A nanobody against a Streptomyces carrier domain protein

The surface this nanobody covers is made of helices and a connecting loop on a carrier domain-containing protein from Streptomyces. Methionine, leucine and valine side chains lie exposed there, with a histidine on one side and a cluster of acidic residues on the other.

Target sequence: MGTVSKQELAKRVKSVVVDALDLDMEASALADDMSLYSSTLKMDSMTLLHLLVTFEGEFDIEIDDEIVMNANLDTVHSLVNLVWGVVSTRDAEPVPVAARDGLEG

Starting binder: QVQLVESGGGLVQPGGSLRLSCAASGSISRLRLVGWYRQAPGEQRESVASMLRSGLAQYADSVKGRFTISRDNAKNTVALQMNSLKPEDTAVYYCHAVERQGNTVDEYWGQGTQVTVSS

Predicted starting complex, target first:
């Protein structure tokens, strides 16, 4: 059962990016709209693949290969959203059946 | 641990073909990602081709249509078929793999094999 907020997850994602790319900066300095292909991040296709696999380990998730190959990942925000989408789906709890508007007894 | 050993490099004339092979000491079907990199003298190592566990492949623009990555799970090998070779393909070629076990992600590299394309 997960209770991680998107904001907390975003901080972890940014921390992993800084650490994995060996950047000399604070994770909080990664703006959401910063381009992955900027002079700061200099992401290429192989670095991105390795980073996504690193996220799989960090968050104990599996990112579908077709998502990895076809994702339109261009900003820091897009990385956060991809990871959040997978984590939040994994952590969703079942919704109890019954007991709708027609309350019984 | 996974050990990777490349073979198949050599000297070839422009327009020729070579097939590189990478033998793995563990099951390659469980590796998250396998691929080939190359490094020419004075250059940074660059990605050439990669294959995800599902079999989906990605190629550098400079080799699309000429190179094909494949794997043979029964022989536990990854191959790079290189056709229409050009002098600019001259480099040391490295087999590469990424393994994930739980929250552990490990990266493995081969020793490299020299490919020289010269008339």
């Amino acid at each position: 059962m997960g209770t991680v907020s998107k904001q907390e997850l975003a901080k972890r994602v940014k921390s992993v990016v800084v650490d994995a790319l060996d950047l000399d900066m604070e994770a909080s300095a990664l703006a959401d709209d910063m381009s992955l292909y900027s002079s700061t991040l200099k992401m290429d296709s192989m670095t991105l693949l390795h980073l996504l696999v690193t996220f799989e380990g960090e968050f104990d998730i599996e990112i579908d290969d077709e998502i990895v190959m076809n994702a339109n990942l261009d900003t820091v925000h897009s990385l956060v959203n991809l990871v959040w989408g997978v984590v939040s789906t994994r952590d969703a709890e079942p919704v109890p059946v019954a007991a709708r508007d027609g309350l019984e007894g | 641990q996974v050990q990777l050993v490349e073979s198949g490099g050599g000297l070839v004339q422009p327009g020729g073909s070579l097939r590189l092979s990478c033998a793995a000491s563990g099951s390659i079907s469980r590796l998250r990602l396998v691929g080939w990199y190359r490094q020419a003298p004075g250059e940074q190592r660059e990605s050439v081709a990669s294959m995800l566990r599902s079999g989906l492949a990605q190629y550098a623009d400079s080799v699309k249509g000429r190179f094909t990555i494949s794997r043979d799970n029964a022989k536990n090998t990854v191959a790079l078929q290189m056709n229409s070779l050009k002098p600019e393909d001259t480099a040391v070629y490295y087999c590469h793999a990424v393994e994930r076990q739980g929250n552990t992600v490990d990266e493995y590299w081969g020793q490299g094999t020299q490919v020289t394309v010269s008339s």

All structures and effects on binding described here are computed predictions, not laboratory measurements. Residues are numbered sequentially along each chain, without an antibody scheme. Each design applies edits chosen by a script to the incumbent, the best binder so far. Target residues are identified as such, and all others are the binder's.

In the starting binder, V98→M is predicted to boost binding. The valine, in CDR3, only grazes target H50 and V53, whereas methionine packs against both, probably because its longer side chain spans the gap. Q58 also settles against target S45. This design becomes the incumbent.

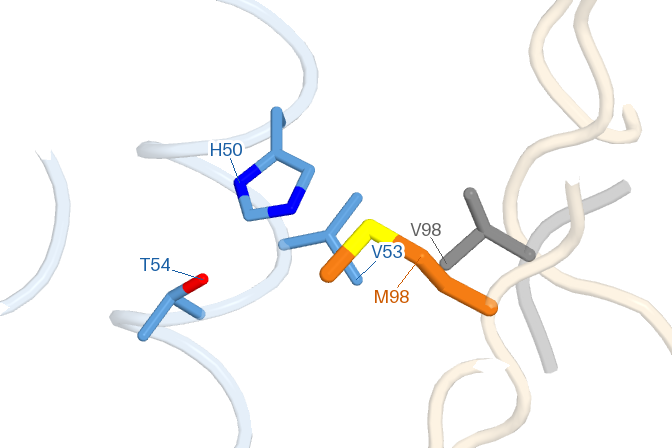
V98→M beside target H50, V53 and T54, with the old side chain gray, the new one orange and target residues blue. In every panel, a dashed line is a polar contact in that particular model; the text follows the consensus of the predictions, so the two can differ.

With S50→D, L56→I and N103→D, affinity is estimated to be lower than the incumbent's. In CDR2, position 50 stays against target M46, and isoleucine adds target D65 to leucine's contact with target M69. Position 103 in CDR3 remains peripheral, while Q58 and R100 lose contacts. A charge beside methionine may be costly, but the edits cannot be separated here. All are dropped.

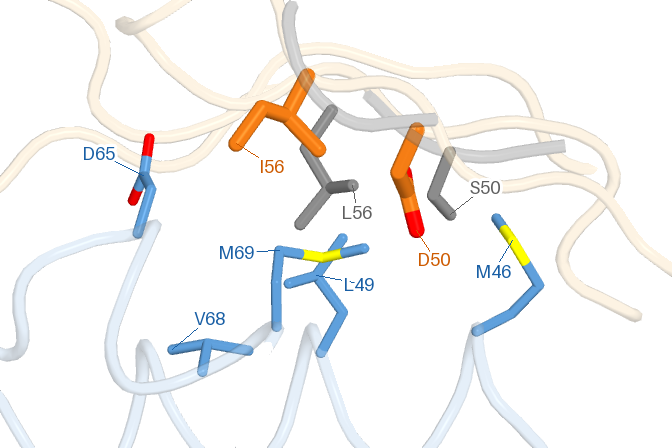
L56→I and S50→D with target M46, L49, D65 and M69.

What L52→F produces in the model is much weaker binding. The CDR2 leucine rests on target L49 and D65, and with phenylalanine the binder cannot be placed reliably. The rigid ring may be too bulky for this space. Leucine stays.

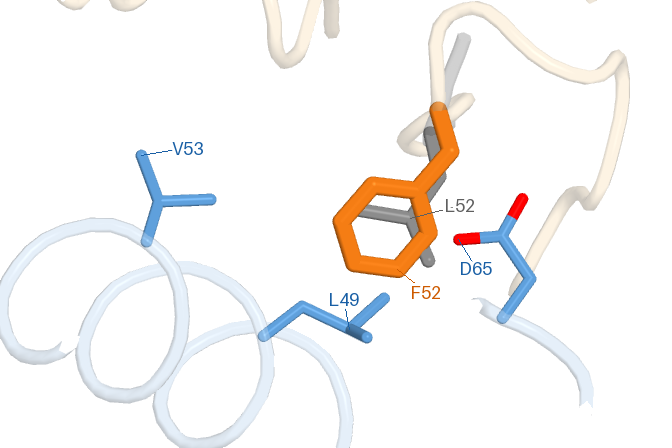
L52→F with target L49, V53 and D65.

For L56→M, predicted affinity is about level with the incumbent's. Methionine keeps leucine's contact with target M69 and reaches target D65 and E66, but L52 comes away from target L49. The gains and the loss may cancel, and the edit is not kept.

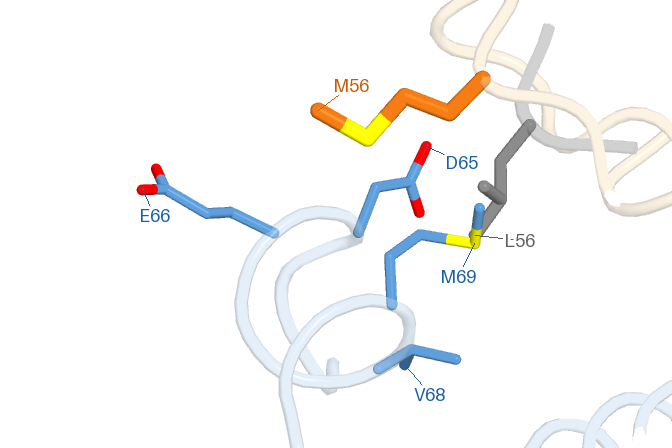
L56→M with target D65, E66, V68 and M69.

Following S54→G, Y59→I and M98→F, the modelled complex is far less stable. In the incumbent, S54 of CDR2 hydrogen-bonds to target D65, Y59 skims target S45 and M46, and M98 lies on target H50 and V53. The variant has no dependable structure to show which change is responsible, and it is discarded.

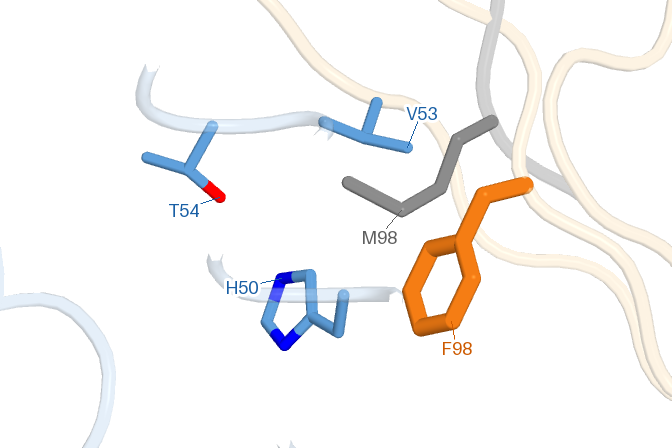
M98→F with target H50, V53 and T54.

If the binder is edited by S54→G, R100→K and N103→G, it is expected to bind more strongly. G54 gives up serine's hydrogen bonds to target D65. In CDR3, lysine retains contact with target E56 and the backbone of target I61 but loses arginine's salt bridge to target D60, and G103 stays marginal. Elsewhere, L33 gains target V53 and L56 gains target V68. The glycines may let the loops settle differently, although no single edit can be credited. All three are carried forward.

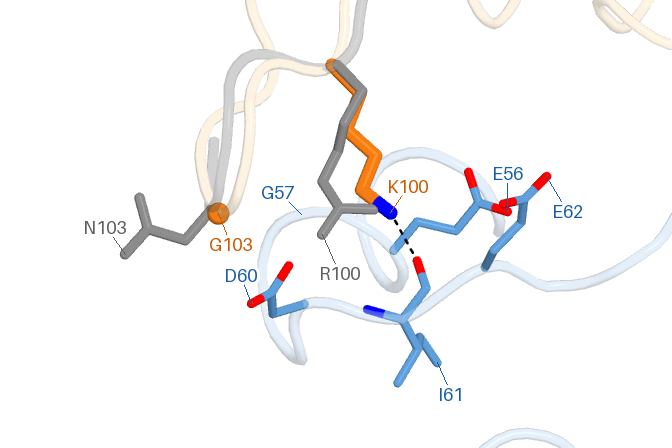
R100→K and N103→G with target E56, G57, D60 and I61.

In this binder, Q58→E improves predicted binding. Like glutamine, the CDR2 glutamate hydrogen-bonds to target S45 and lies against target S45 and L49, so the local contacts do not explain the gain. Farther off, K100 forms a salt bridge with target D60 while R32 loses one with target D65. The edit joins the incumbent.

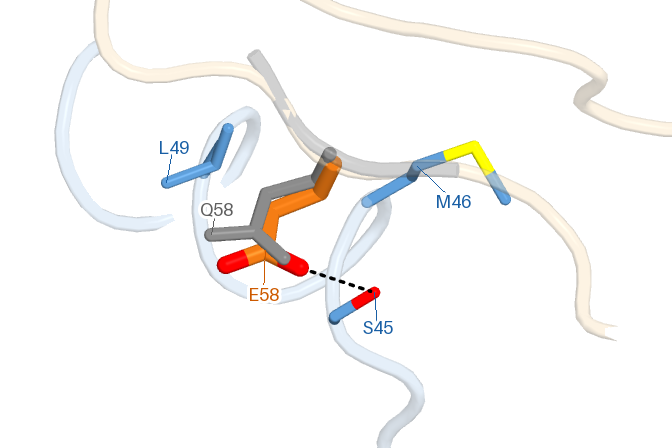
Q58→E with target S45, M46 and L49.

The design with L33→R, Y59→P and E107→T has an estimated affinity far below the incumbent's. Beforehand, L33 in CDR1 covers target L49 and H50, E107 in CDR3 hydrogen-bonds to that histidine, and Y59 is peripheral. Afterwards, no trustworthy arrangement emerges. A buried charge, a backbone constrained by proline or a shortened hydrogen-bond partner could each be at fault. None is kept.

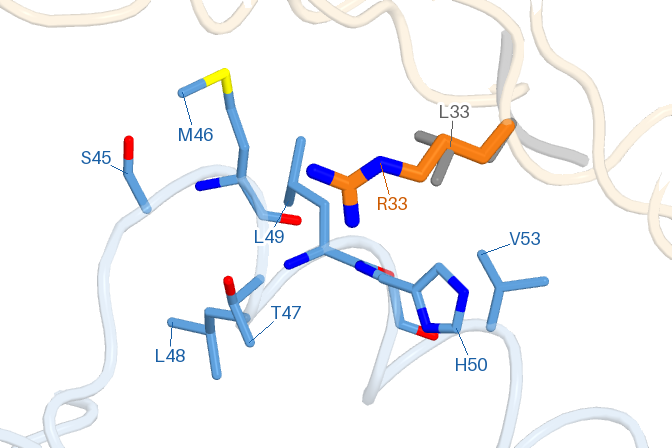
L33→R, laid onto the earlier design's pose, with target M46, L49, H50 and V53.

Together, L33→Y, G55→A and E58→I produce much weaker computed binding. They alter the leucine on target L49 and H50, the CDR2 glycine whose backbone bonds to target D65, and the glutamate that bonds to target S45. An isoleucine side chain cannot make that last bond, but the variant's placement is too uncertain to assign a cause. The incumbent stands.

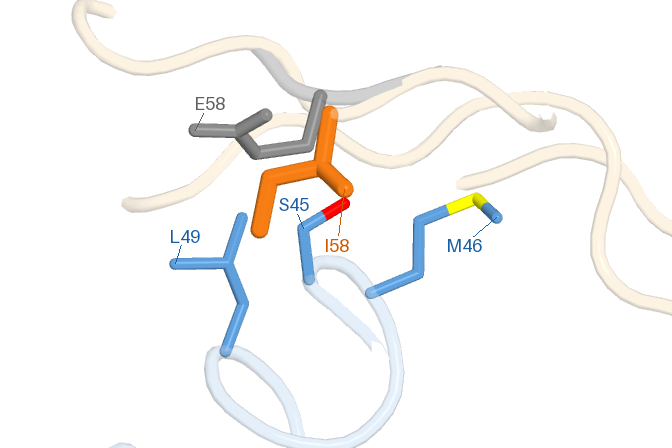
E58→I, laid onto the earlier design's pose, with target S45, M46 and L49.

For S50→I, L56→R and H96→N, the prediction is a large loss of affinity. Isoleucine adds target L49 to serine's contact with target M46, and position 96 in CDR3 still only brushes target H50. Arginine loses leucine's packing against target V68, and the neighbouring G55 no longer bonds to target D65. Disturbance of this CDR2 turn plausibly outweighs the added packing, and the design is set aside.

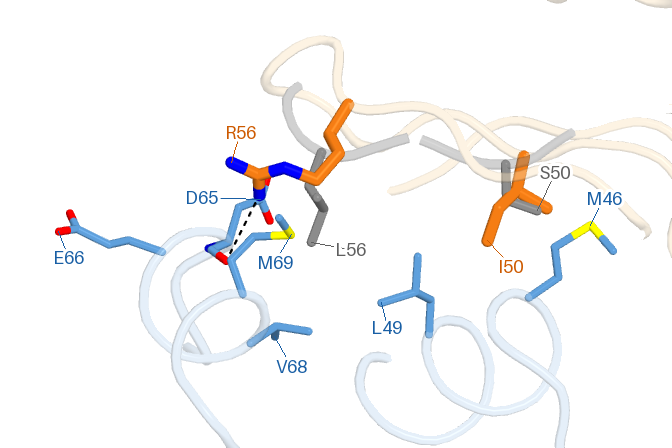
L56→R and S50→I with target M46, L49, D65, V68 and M69.

Following E58→D, the complex is predicted to be far less stable. Aspartate preserves the charge and the hydrogen bond to target S45, but packs against target M46 instead of target S45 and L49. S50 loses target M46, and K100 loses its salt bridge to target D60. Since the side chain is just one methylene shorter, reach appears to matter here. Glutamate stays.

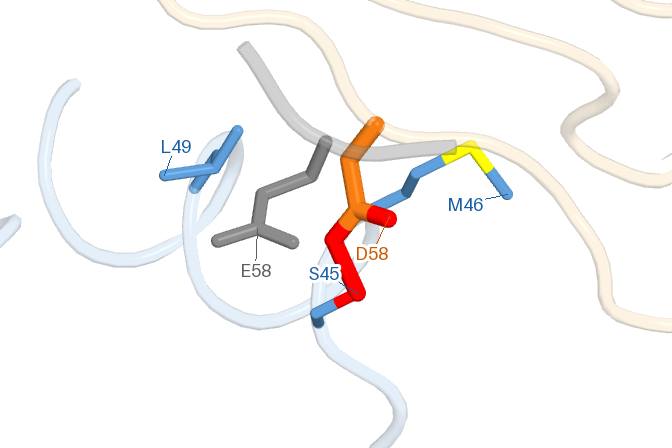
E58→D with target S45, M46 and L49.

Edited by L52→R, G55→L and M98→S, the binder is expected to hold the target much less strongly. Arginine keeps leucine's partners and adds salt bridges to target E56 and D65, while L55 preserves the backbone bond to target D65. Serine, however, gives up methionine's packing on target H50 and V53, and E107 leaves that histidine. New salt bridges evidently do not guarantee a better design, and these edits are dropped.

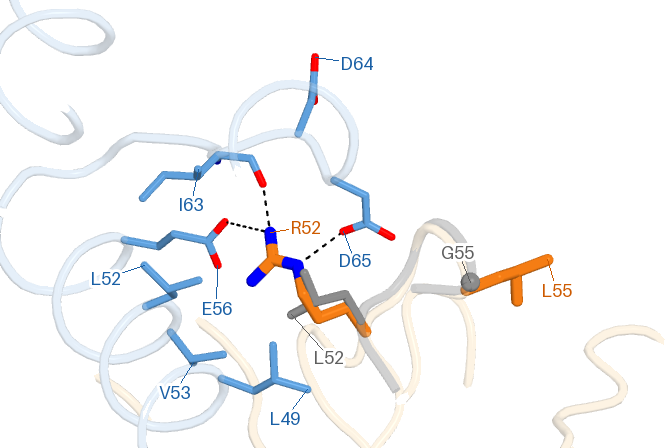
L52→R and G55→L with target L49, E56, I63 and D65.

In the next design, L56→F, M98→V and K100→R sharply reduce predicted binding. Phenylalanine reaches target L49 but loses the backbone bond to target D65. Valine again falls short of target H50 and V53, while arginine recovers its bonds to the backbone of target E56 and I61. The earlier result at position 98 suggests that valine contributes to the loss. The incumbent is unchanged.

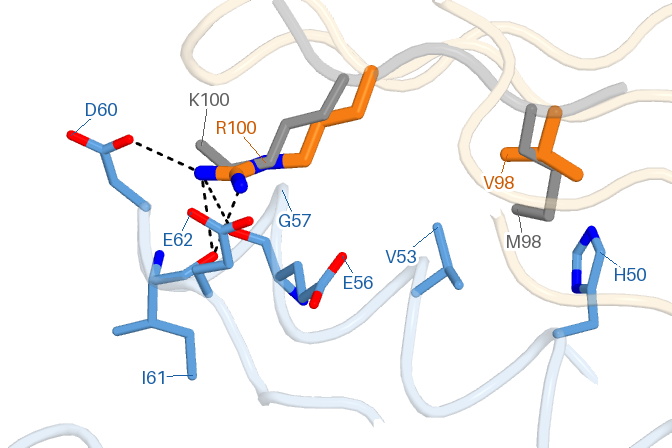
K100→R and M98→V with target H50, V53, E56, D60 and I61.

With R30→S, R53→H and T104→I, affinity is estimated to be higher than the incumbent's. Position 30 in CDR1 has no lasting target contact either way, histidine in CDR2 forfeits arginine's salt bridge to target E62, and position 104 in CDR3 loses a faint contact with target G57. Nearby, the G103 backbone gains a hydrogen bond to target D60, and V105 shifts from target V53 to target G57. The benefit may be indirect, through loop shape. All three edits are kept.

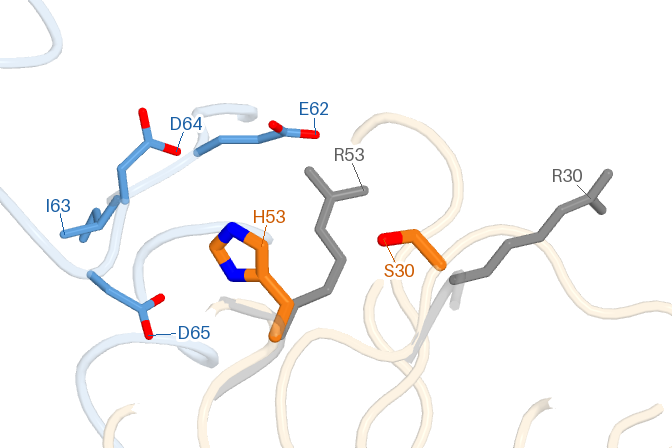
R53→H and R30→S with target E62, I63, D64 and D65.

What L52→V produces is much weaker modelled binding. Leucine spans target L49, D65 and V68, while the shorter valine reaches only the first. Taken with the phenylalanine result, this suggests a site that selects for size and shape as well as hydrophobicity. Leucine is retained.

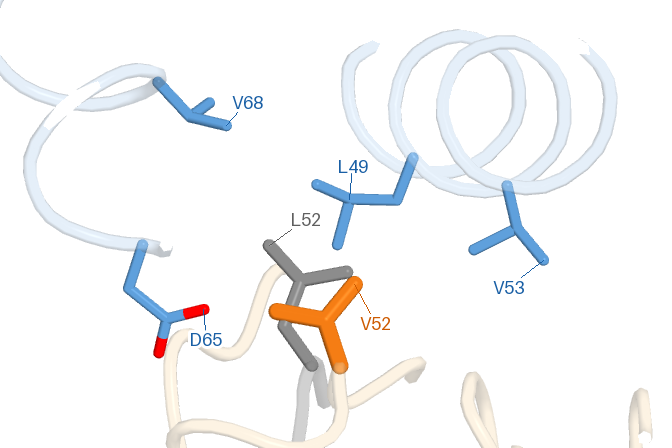
L52→V with target L49, V53, D65 and V68.

The combination L56→A, E58→T and G103→L leads to a large loss in predicted affinity. Of leucine's partners, target D65, V68 and M69, alanine keeps only the methionine, and G55 loses its backbone bond too. Threonine still bonds to target S45, while L103 packs against target D60 where glycine made a backbone hydrogen bond. The loosened CDR2 turn is one likely cost. The design is discarded.

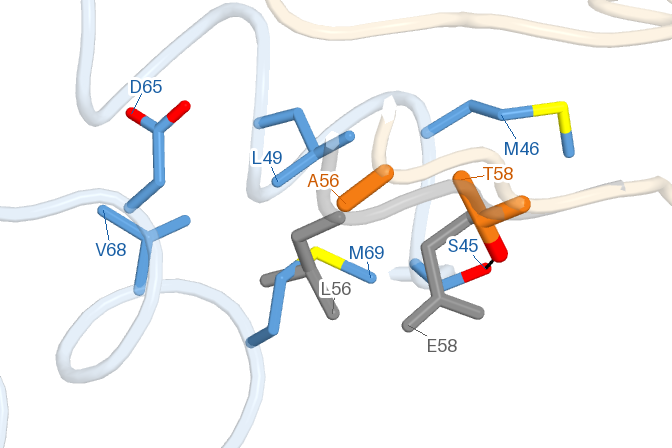
E58→T and L56→A with target S45, L49, D65, V68 and M69.

Following L56→F alone, the computed complex is far less stable. The ring keeps leucine's packing partners and adds target L49, yet the backbone bond to target D65 disappears, as it did with this edit before. K100 also loses its salt bridge to target D60. The ring probably displaces the turn, and leucine stays.

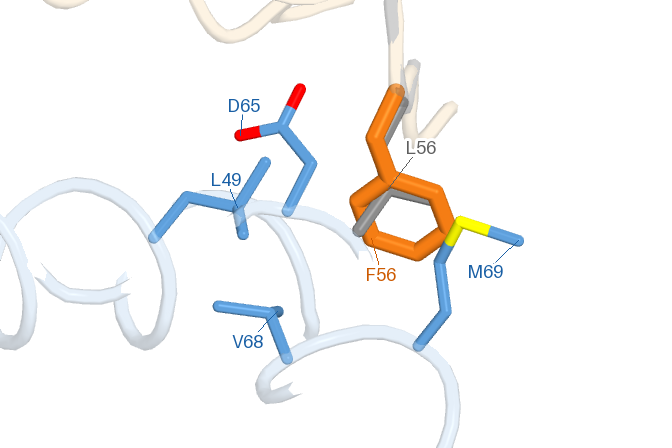
L56→F with target L49, D65, V68 and M69.

If S50→D is the only edit, the binder is expected to bind less strongly. Both side chains sit against target M46, but with aspartate G103 loses its bond to target D60 and E107 its packing on target H50. Stripping water from a carboxylate beside a nonpolar methionine is a plausible penalty, consistent with the earlier design containing this edit. Serine stays.

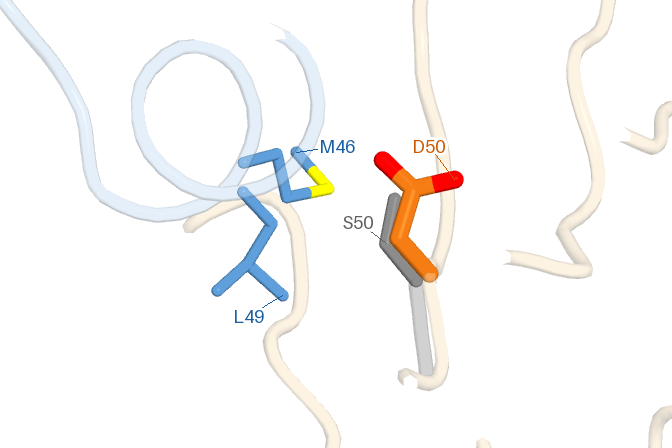
S50→D with target M46 and L49.

The best design overall carries R30→S, R53→H, S54→G, Q58→E, V98→M, R100→K, N103→G and T104→I, and is predicted to bind far better than the starting nanobody.

Final binder: QVQLVESGGGLVQPGGSLRLSCAASGSISSLRLVGWYRQAPGEQRESVASMLHGGLAEYADSVKGRFTISRDNAKNTVALQMNSLKPEDTAVYYCHAMEKQGGIVDEYWGQGTQVTVSS

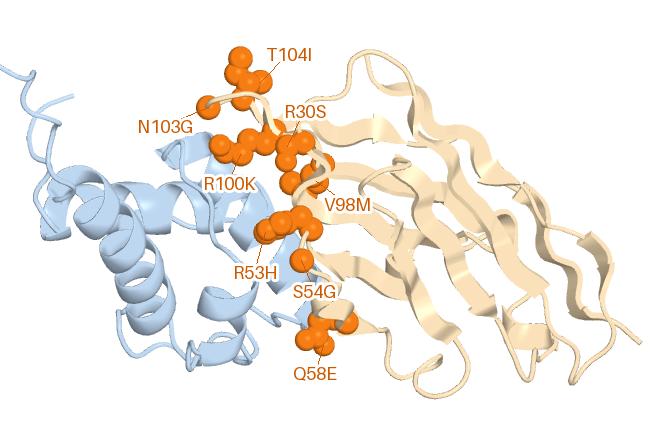
The whole final complex, with the target pale blue, the binder pale orange and side chains that differ from the start as orange spheres.

Against this target, the predictions favor aliphatic side chains of matching length over the nonpolar surface: methionine at 98 on target H50 and V53, leucine at 52 among target L49, D65 and V68, and leucine at 56 on target V68 and M69, where methionine does about as well in an earlier incumbent. At 58, beside target S45 and L49, they prefer glutamate to glutamine and strongly prefer it to aspartate.

Around this core, the best model has L33 and E107 on target H50, R32 paired with target E56 and E62, and K100 paired with target D60. The backbone of G54, G55 and L56 hydrogen-bonds to target D65, and that of G103 to target D60. Support for these features is less direct, resting mainly on contacts and combined edits.

The predictions disfavor phenylalanine at 52 or 56, valine at 52 or 98, and aspartate at 50 or 58. They give little reason to pursue extra packing or salt bridges at the expense of the fitted core or the backbone bonds to target D65.